Researcher: The target is a bacterial PEGA domain-containing protein: MSYEYLVVKFPQQRPVLLNGEPMGETNVKLELEGGSYEVTLGPPPDFKPEKHQIDLRHTAASRPLRIEFEVI

The starting binder is a nanobody: QVQLQESGGGLVQAGGSLRLSCKASGITISPYIMTWYRQAPGKERELVALISKRSRTYTVDSVKGRFTISRDNVQNTVYLEMNNLKPEDTAVYYCNAHNRSRKEDYWGQGTQVTVSS

Predicted structure:
């Protein structure tokens, strides 16, 4: 099985929720099945945007997709 | 009105165990992500464990293997099973209920856990 790679950036360590399910944490490289994900962070809701909708494909361990949340 | 009531805290010696409970009233917890936080004196509140609506869990590295979050939607209660407690686990522990689509975020008042060496 081949995997895709995602890094979710945020100033704090926070659980990363994929389609509402905890699948990792911020600021570390996540190894995931490819596909569409709604990406959010665990509470509190002190981040923006509220979500990222992504289609995770065409990544590599050395070149993960990078997305970012900012503190409100 | 909505209340989250934590209980089960107390004084325990290092290596000991405690089970925290968070009983909800005024809401049913089933559509909420439930989270335990803790805050030690002089420190920022930090996430400890999270349980999704479908009962998938996340725990922070500092307590992984020692703490377990669970939920009982029938009893409207969330638990934190804490084993092999260490002095650095000393904090006030807070329960949180969150629903993003409803824009709801509820907090309990906390329960003190004190771990002596």
């Amino acid at each position: 099985m081949s995997y895709e790679y995602l890094v979710v950036k945020f100033p704090q360590q926070r659980p990363v929720l994929l389609n509402g399910e905890p699948m990792g944490e911020t600021n570390v490289k996540l190894e995931l099945e490819g596909g569409s994900y709604e990406v959010t962070l665990g509470p509190p809701p002190d981040f923006k945007p509220e979500k990222h909708q992504i289609d995770l494909r065409h990544t590599a361990a050395s070149r993960p997709l990078r997305i970012e949340f900012e503190v409100i | 009105q909505v209340q989250l009531q934590e209980s089960g805290g107390g004084l325990v010696q290092a290596g000991g165990s405690l089970r925290l409970s968070c009983k909800a009233s005024g809401i049913t917890i089933s559509p909420y992500i439930m989270t335990w936080y803790r805050q030690a004196p002089g420190k920022e509140r930090e996430l400890v464990a999270l349980i999704s609506k479908r009962s998938r869990t996340y725990t922070v590295d500092s307590v992984k293997g020692r703490f377990t979050i669970s939920r009982d939607n029938v009893q409207n209660t969330v638990y934190l099973e804490m084993n092999n407690l260490k002095p650095e686990d000393t904090a006030v522990y807070y329960c949180n209920a969150h629903n993003r689509s409803r824009k709801e975020d509820y907090w309990g008042q906390g329960t003190q856990v004190t771990v002596s060496s």

Where do they meet?

Modeller: On target strands and loops rich in proline and glutamate. The binder's CDR2 lies against target Pro15, Glu21, Pro22 and Glu25. Its framework Tyr37 hydrogen-bonds to the backbone of target Pro43, and its CDR3 Arg100 forms a salt bridge with target Glu38. Numbering is sequential along each chain, and residues are the binder's unless I call them the target's. Every structure and binding effect here is computed rather than measured.

Researcher: What's the binding outcome of the first trial, S52R?

Modeller: A large predicted reduction. Ser52 in CDR2 sits against target Glu21 and hydrogen-bonds to it. Arginine might seem a natural partner for glutamate, but no reliable pose emerges, perhaps because it lacks room.

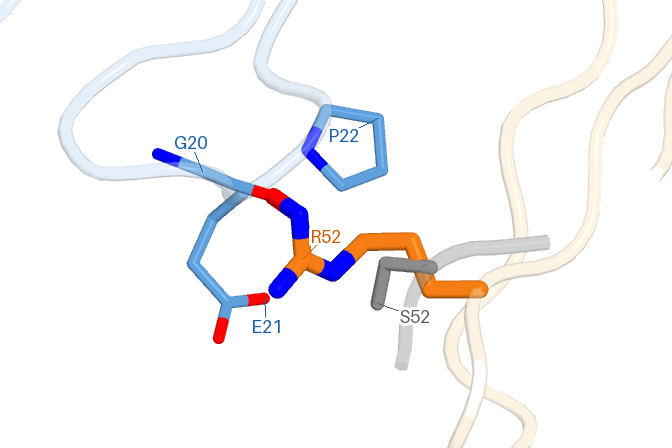
S52R is shown with the old side chain in gray, the new in orange, and target Gly20, Glu21 and Pro22 in blue. Each close-up shows one of several predicted models, with close polar atoms joined by dashes; the text counts only contacts that most of the models share.

Researcher: How would you characterise the impact of S52Q on the bound state?

Modeller: The modelled complex is greatly destabilised. Glutamine can hydrogen-bond too, yet the binder's placement becomes uncertain. The bond to target Glu21 may depend on serine's short reach.

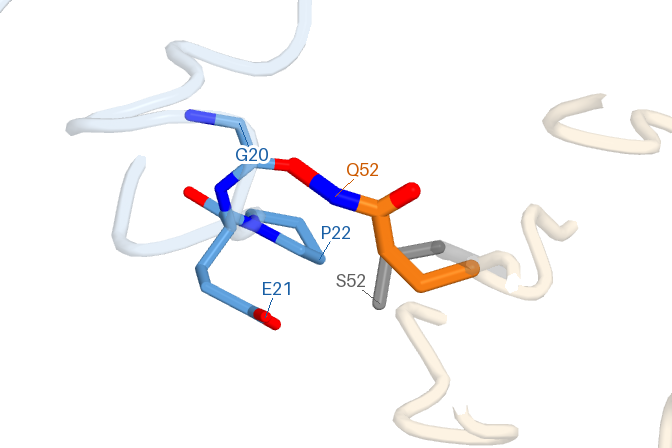
S52Q is shown beside target Gly20, Glu21 and Pro22.

Researcher: Does I33N/H98L give the target a stronger partner than the parent?

Modeller: No, a roughly equivalent one is predicted, so neither mutation is kept. In CDR1, Ile33 grazes target Leu17 and Gly20, whereas Asn33 hydrogen-bonds to that glycine's backbone. In CDR3, neither histidine nor leucine at 98 makes a lasting contact. Tyr58 loses its packing against target Pro22, which may offset the new bond.

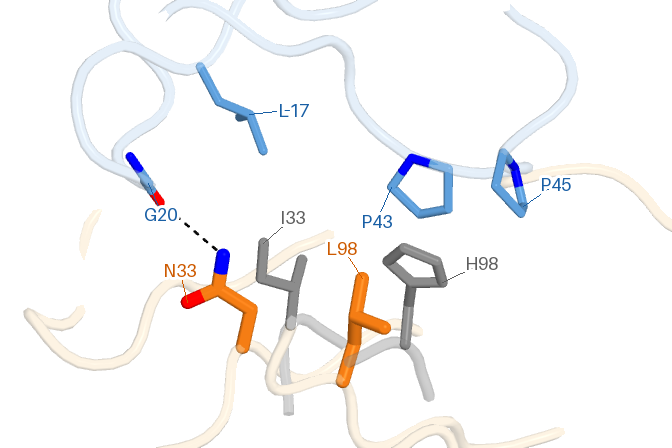
I33N/H98L is shown with target Leu17, Gly20, Pro43 and Pro45.

Researcher: What does I33T/S52P do to binding?

Modeller: Predicted binding falls sharply, with no dependable pose. Proline removes the hydroxyl that bonds to target Glu21 and constrains the CDR2 backbone, though this trial cannot separate that from the change at 33.

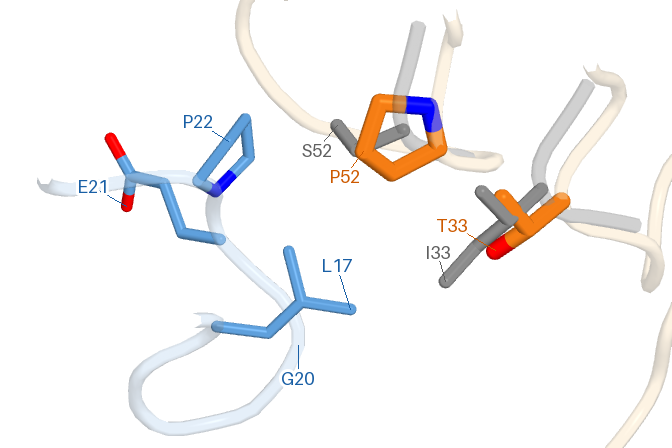
I33T/S52P is shown with target Leu17, Gly20, Glu21 and Pro22.

Researcher: How does H98I/D105Y affect the bound state?

Modeller: Its computed stability is essentially unaltered, and the parent stays. Ile98 gains packing against target Pro43, while Tyr105, like the aspartate, makes no consistent contact. Lys103 gains a salt bridge to target Glu50, but Arg100 trades its bridge to target Glu38 for a backbone hydrogen bond to target Leu41.

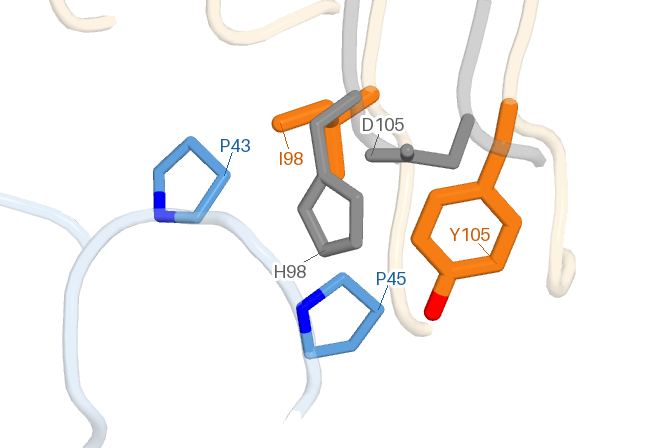
H98I/D105Y is shown near target Pro43 and Pro45.

Researcher: Does D105V make a stronger partner?

Modeller: No, a comparable one in the prediction, and it is not kept. Valine gives this CDR3 position a nonpolar contact with target Pro45 that aspartate lacks, but that alone seems insufficient.

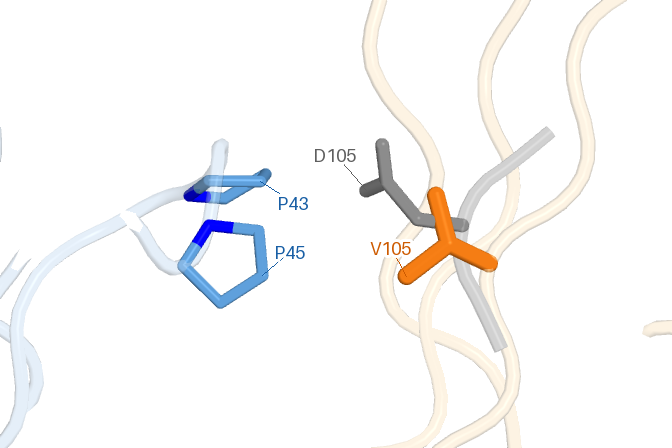
D105V is shown near target Pro43 and Pro45.

Researcher: What's the outcome of Y58L?

Modeller: No meaningful shift in predicted binding, so tyrosine stays. Tyr58 in CDR2 rests against target Pro15, Pro22 and Glu25; leucine keeps the latter two and adds target Gly24. Leu50, Asn96 and Asp105 pick up target Pro15, Pro43 and Pro45 respectively, so packing is redistributed without evident benefit.

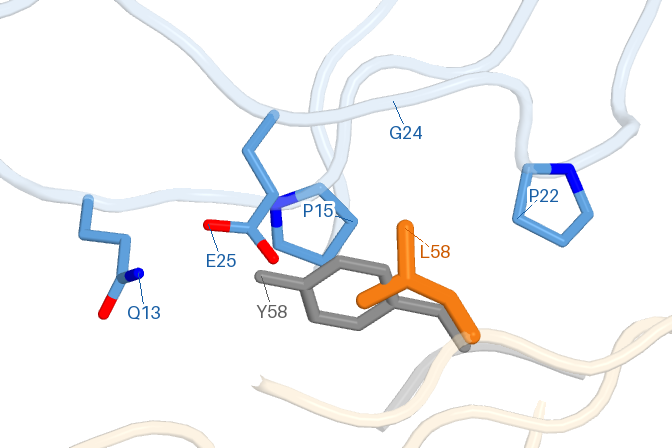
Y58L is shown with target Gln13, Pro15, Pro22, Gly24 and Glu25.

Researcher: What impact does N96S/S101R have on the bound state?

Modeller: The modelled bound state is stabilised, and this becomes the parent. Neither CDR3 position holds a steady contact before or after, so the contacts don't explain the gain. Added positive charge might suit the target's glutamates, but neither mutation can be credited alone.

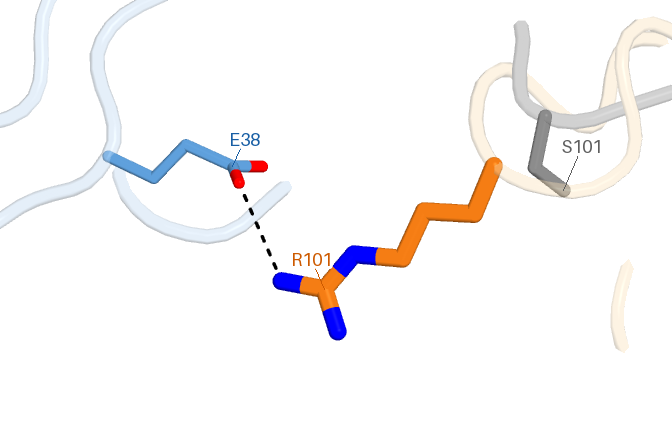
S101R is shown with target Glu38.

Researcher: Does R101Y offer a stronger partner than this parent?

Modeller: No, a weaker one is predicted, so arginine stays. Tyrosine only brushes target Glu38. Although Arg101 has no persistent contact, losing its charge may remove a longer-range attraction.

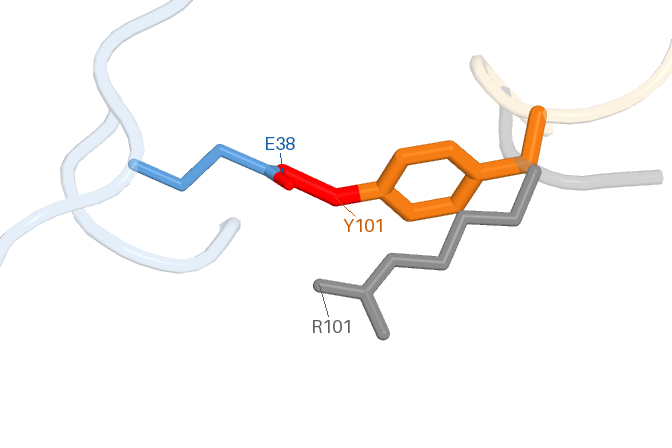
R101Y is shown with target Glu38.

Researcher: What happens to binding with S52L?

Modeller: A large computed reduction, with no trustworthy pose. Leucine cannot replace the hydrogen bond to target Glu21. With arginine and glutamine also faring badly, I infer that this position needs something both small and polar.

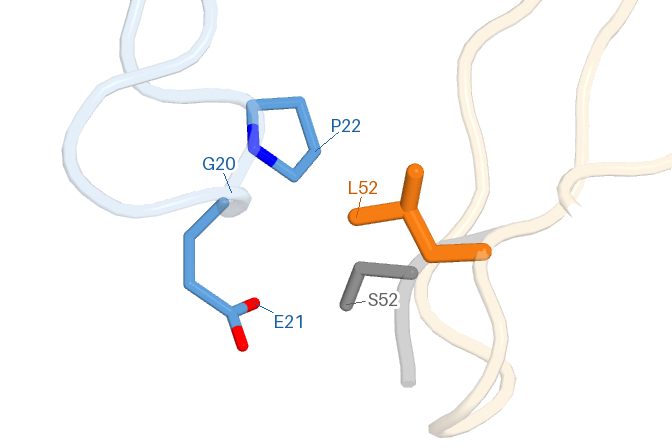
S52L is shown beside target Gly20, Glu21 and Pro22.

Researcher: How does the bound state respond to L50G/R101Y?

Modeller: It is predicted to be greatly destabilised. Leu50 in CDR2 nestles against target Leu17, Pro22 and Pro43, whereas the variant cannot be placed reliably. The drop exceeds that of R101Y alone, suggesting that stripping away this hydrophobic side chain adds to the damage.

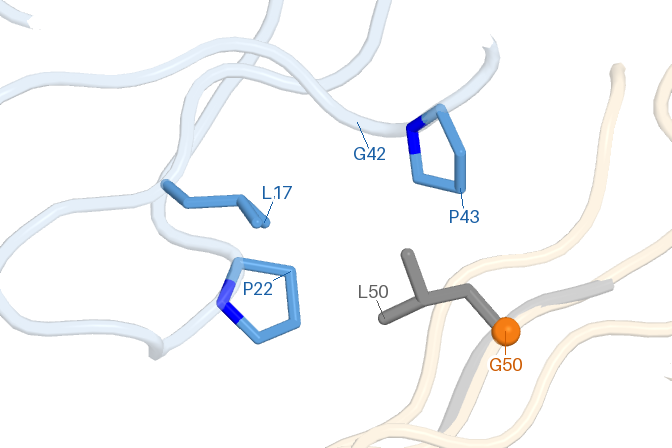
L50G is overlaid on the parent's pose, with target Leu17, Pro22, Gly42 and Pro43.

Researcher: Is R56Y/R100N a stronger partner than the parent?

Modeller: No, a far weaker one, as modelled. In CDR2, Arg56 lies against target Pro22 and Met23, and tyrosine against target Glu21 and Pro22. Arg100 bridges to target Glu38 and leans on target Thr40 and Lys51, despite the lysine's like charge; asparagine merely skims target Thr40 and Glu50. The lost salt bridge is a plausible cause, but neither mutation is isolated.

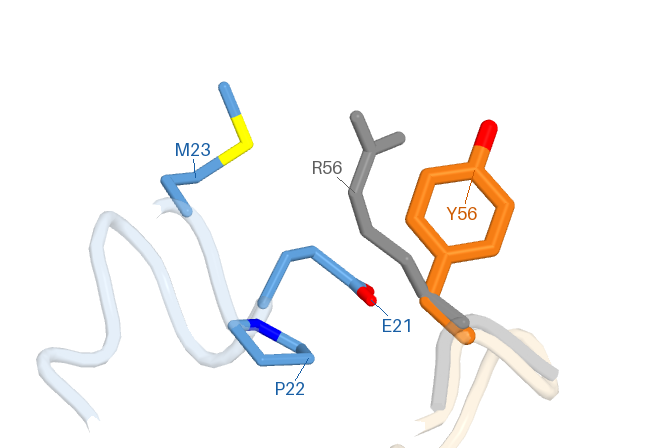
R56Y is shown with target Glu21, Pro22 and Met23.

Researcher: What's the binding outcome of H98Y?

Modeller: A predicted improvement, and it joins the parent. His98 by now contacts target Pro43; tyrosine spans target Pro43 and Pro45. Aromatic faces pair well with proline rings, which may explain a gain absent from the earlier pairs containing leucine or isoleucine here. Arg100 also gains a salt bridge to target Glu50, while Thr35, Leu50 and Tyr58 lose packing against target Pro43, Leu17 and Glu25 respectively.

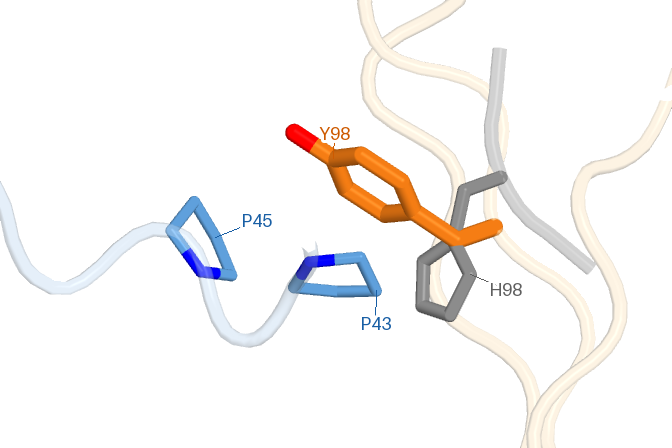
H98Y is shown beside target Pro43 and Pro45.

Researcher: How would you characterise the effect of Y98G?

Modeller: The computed bound state is strongly destabilised, so tyrosine stays. Glycine gives up both target prolines, and Leu50 slips off target Pro43, although Tyr58 regains packing against target Glu25. That supports a role for the ring at 98, though a floppier loop could also contribute.

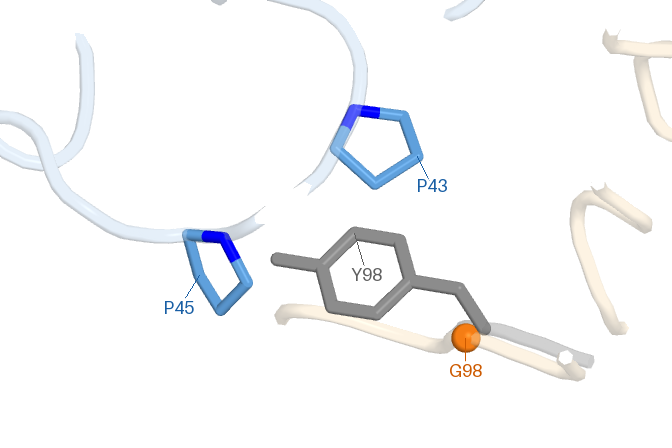
Y98G is shown beside target Pro43 and Pro45.

Researcher: Does T35D give the target a stronger partner?

Modeller: No, a much weaker one is expected. Either side chain at this CDR1 position only grazes target Pro43, and Tyr58 gains packing against target Glu25, so the contacts don't explain the drop. Partly burying a negative charge beside a proline may be costly.

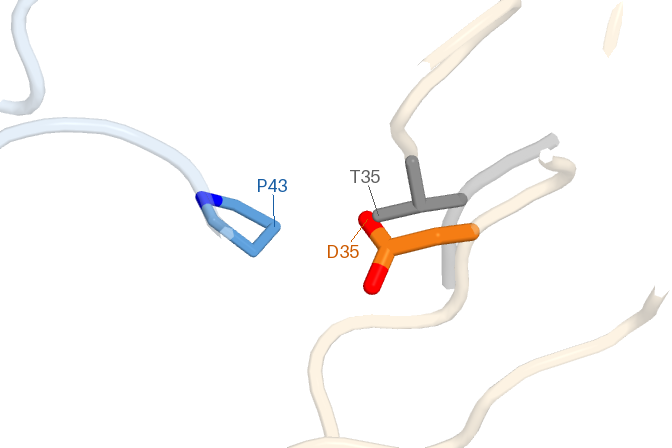
T35D is shown with target Pro43.

Researcher: What does Y58W/D105L do to binding?

Modeller: Predicted binding improves, and both mutations are kept. Trp58 preserves tyrosine's packing against target Pro15 and hydrogen bond to target Glu25, and its larger ring reaches target Gln13. Asp105 lightly touches target Pro45; leucine brushes that and target Pro44. Asp61 gains a hydrogen bond to target Gln13, Thr35 regains target Pro43, Leu50 swaps target Pro43 for target Leu17, and Arg100 loses its bridge to target Glu50. The credit belongs to the pair.

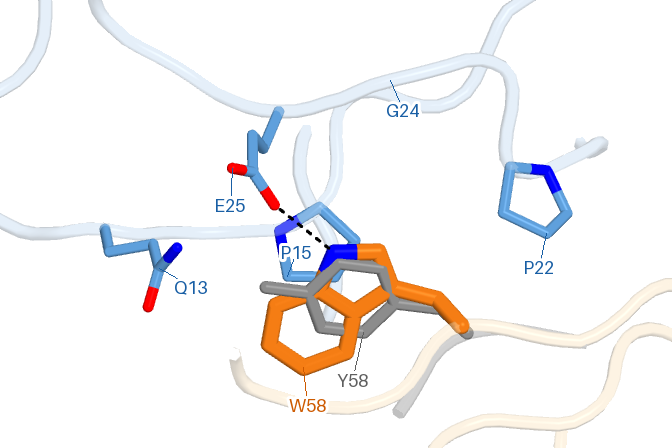
Y58W is shown with target Gln13, Pro15, Pro22, Gly24 and Glu25.

Researcher: Which design is best overall?

Modeller: The one carrying Y58W/N96S/H98Y/S101R/D105L, which has a confidently modelled interface and is predicted to bind far better than the start: QVQLQESGGGLVQAGGSLRLSCKASGITISPYIMTWYRQAPGKERELVALISKRSRTWTVDSVKGRFTISRDNVQNTVYLEMNNLKPEDTAVYYCSAYNRRRKELYWGQGTQVTVSS

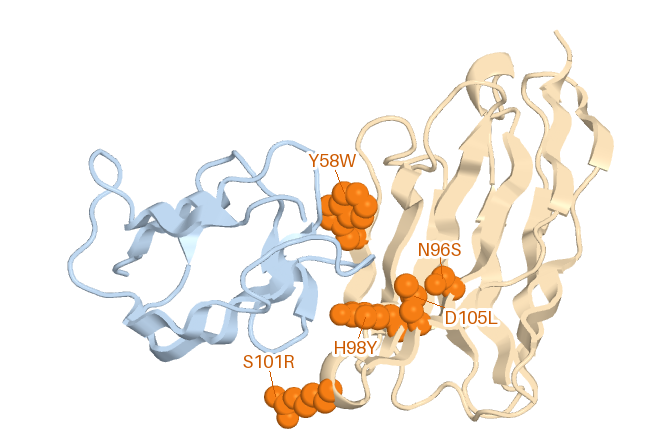
The whole complex is shown with the target pale blue, the binder pale orange, and side chains that differ from the start as orange spheres.

Researcher: So what does this target want from a binder?

Modeller: The predictions favor aromatic and hydrophobic cover for its prolines: Tyr98 over target Pro43 and Pro45, Trp58 and Leu47 on target Pro15, and Leu50 against target Leu17 and Pro22. Tyr37 adds packing against target Pro44 and a backbone hydrogen bond to target Pro43.

They also favor polar or positive partners for its glutamates. Small Ser52 bonds to target Glu21, with Arg54 and Arg56 packed alongside. In the final model, Arg100 and Arg101 both bridge to target Glu38, and Lys103 to target Glu50.

They disfavor bulk at 52, negative charge at 35, glycine at 98 and probably 50, and trading away arginine at 101 and possibly 100.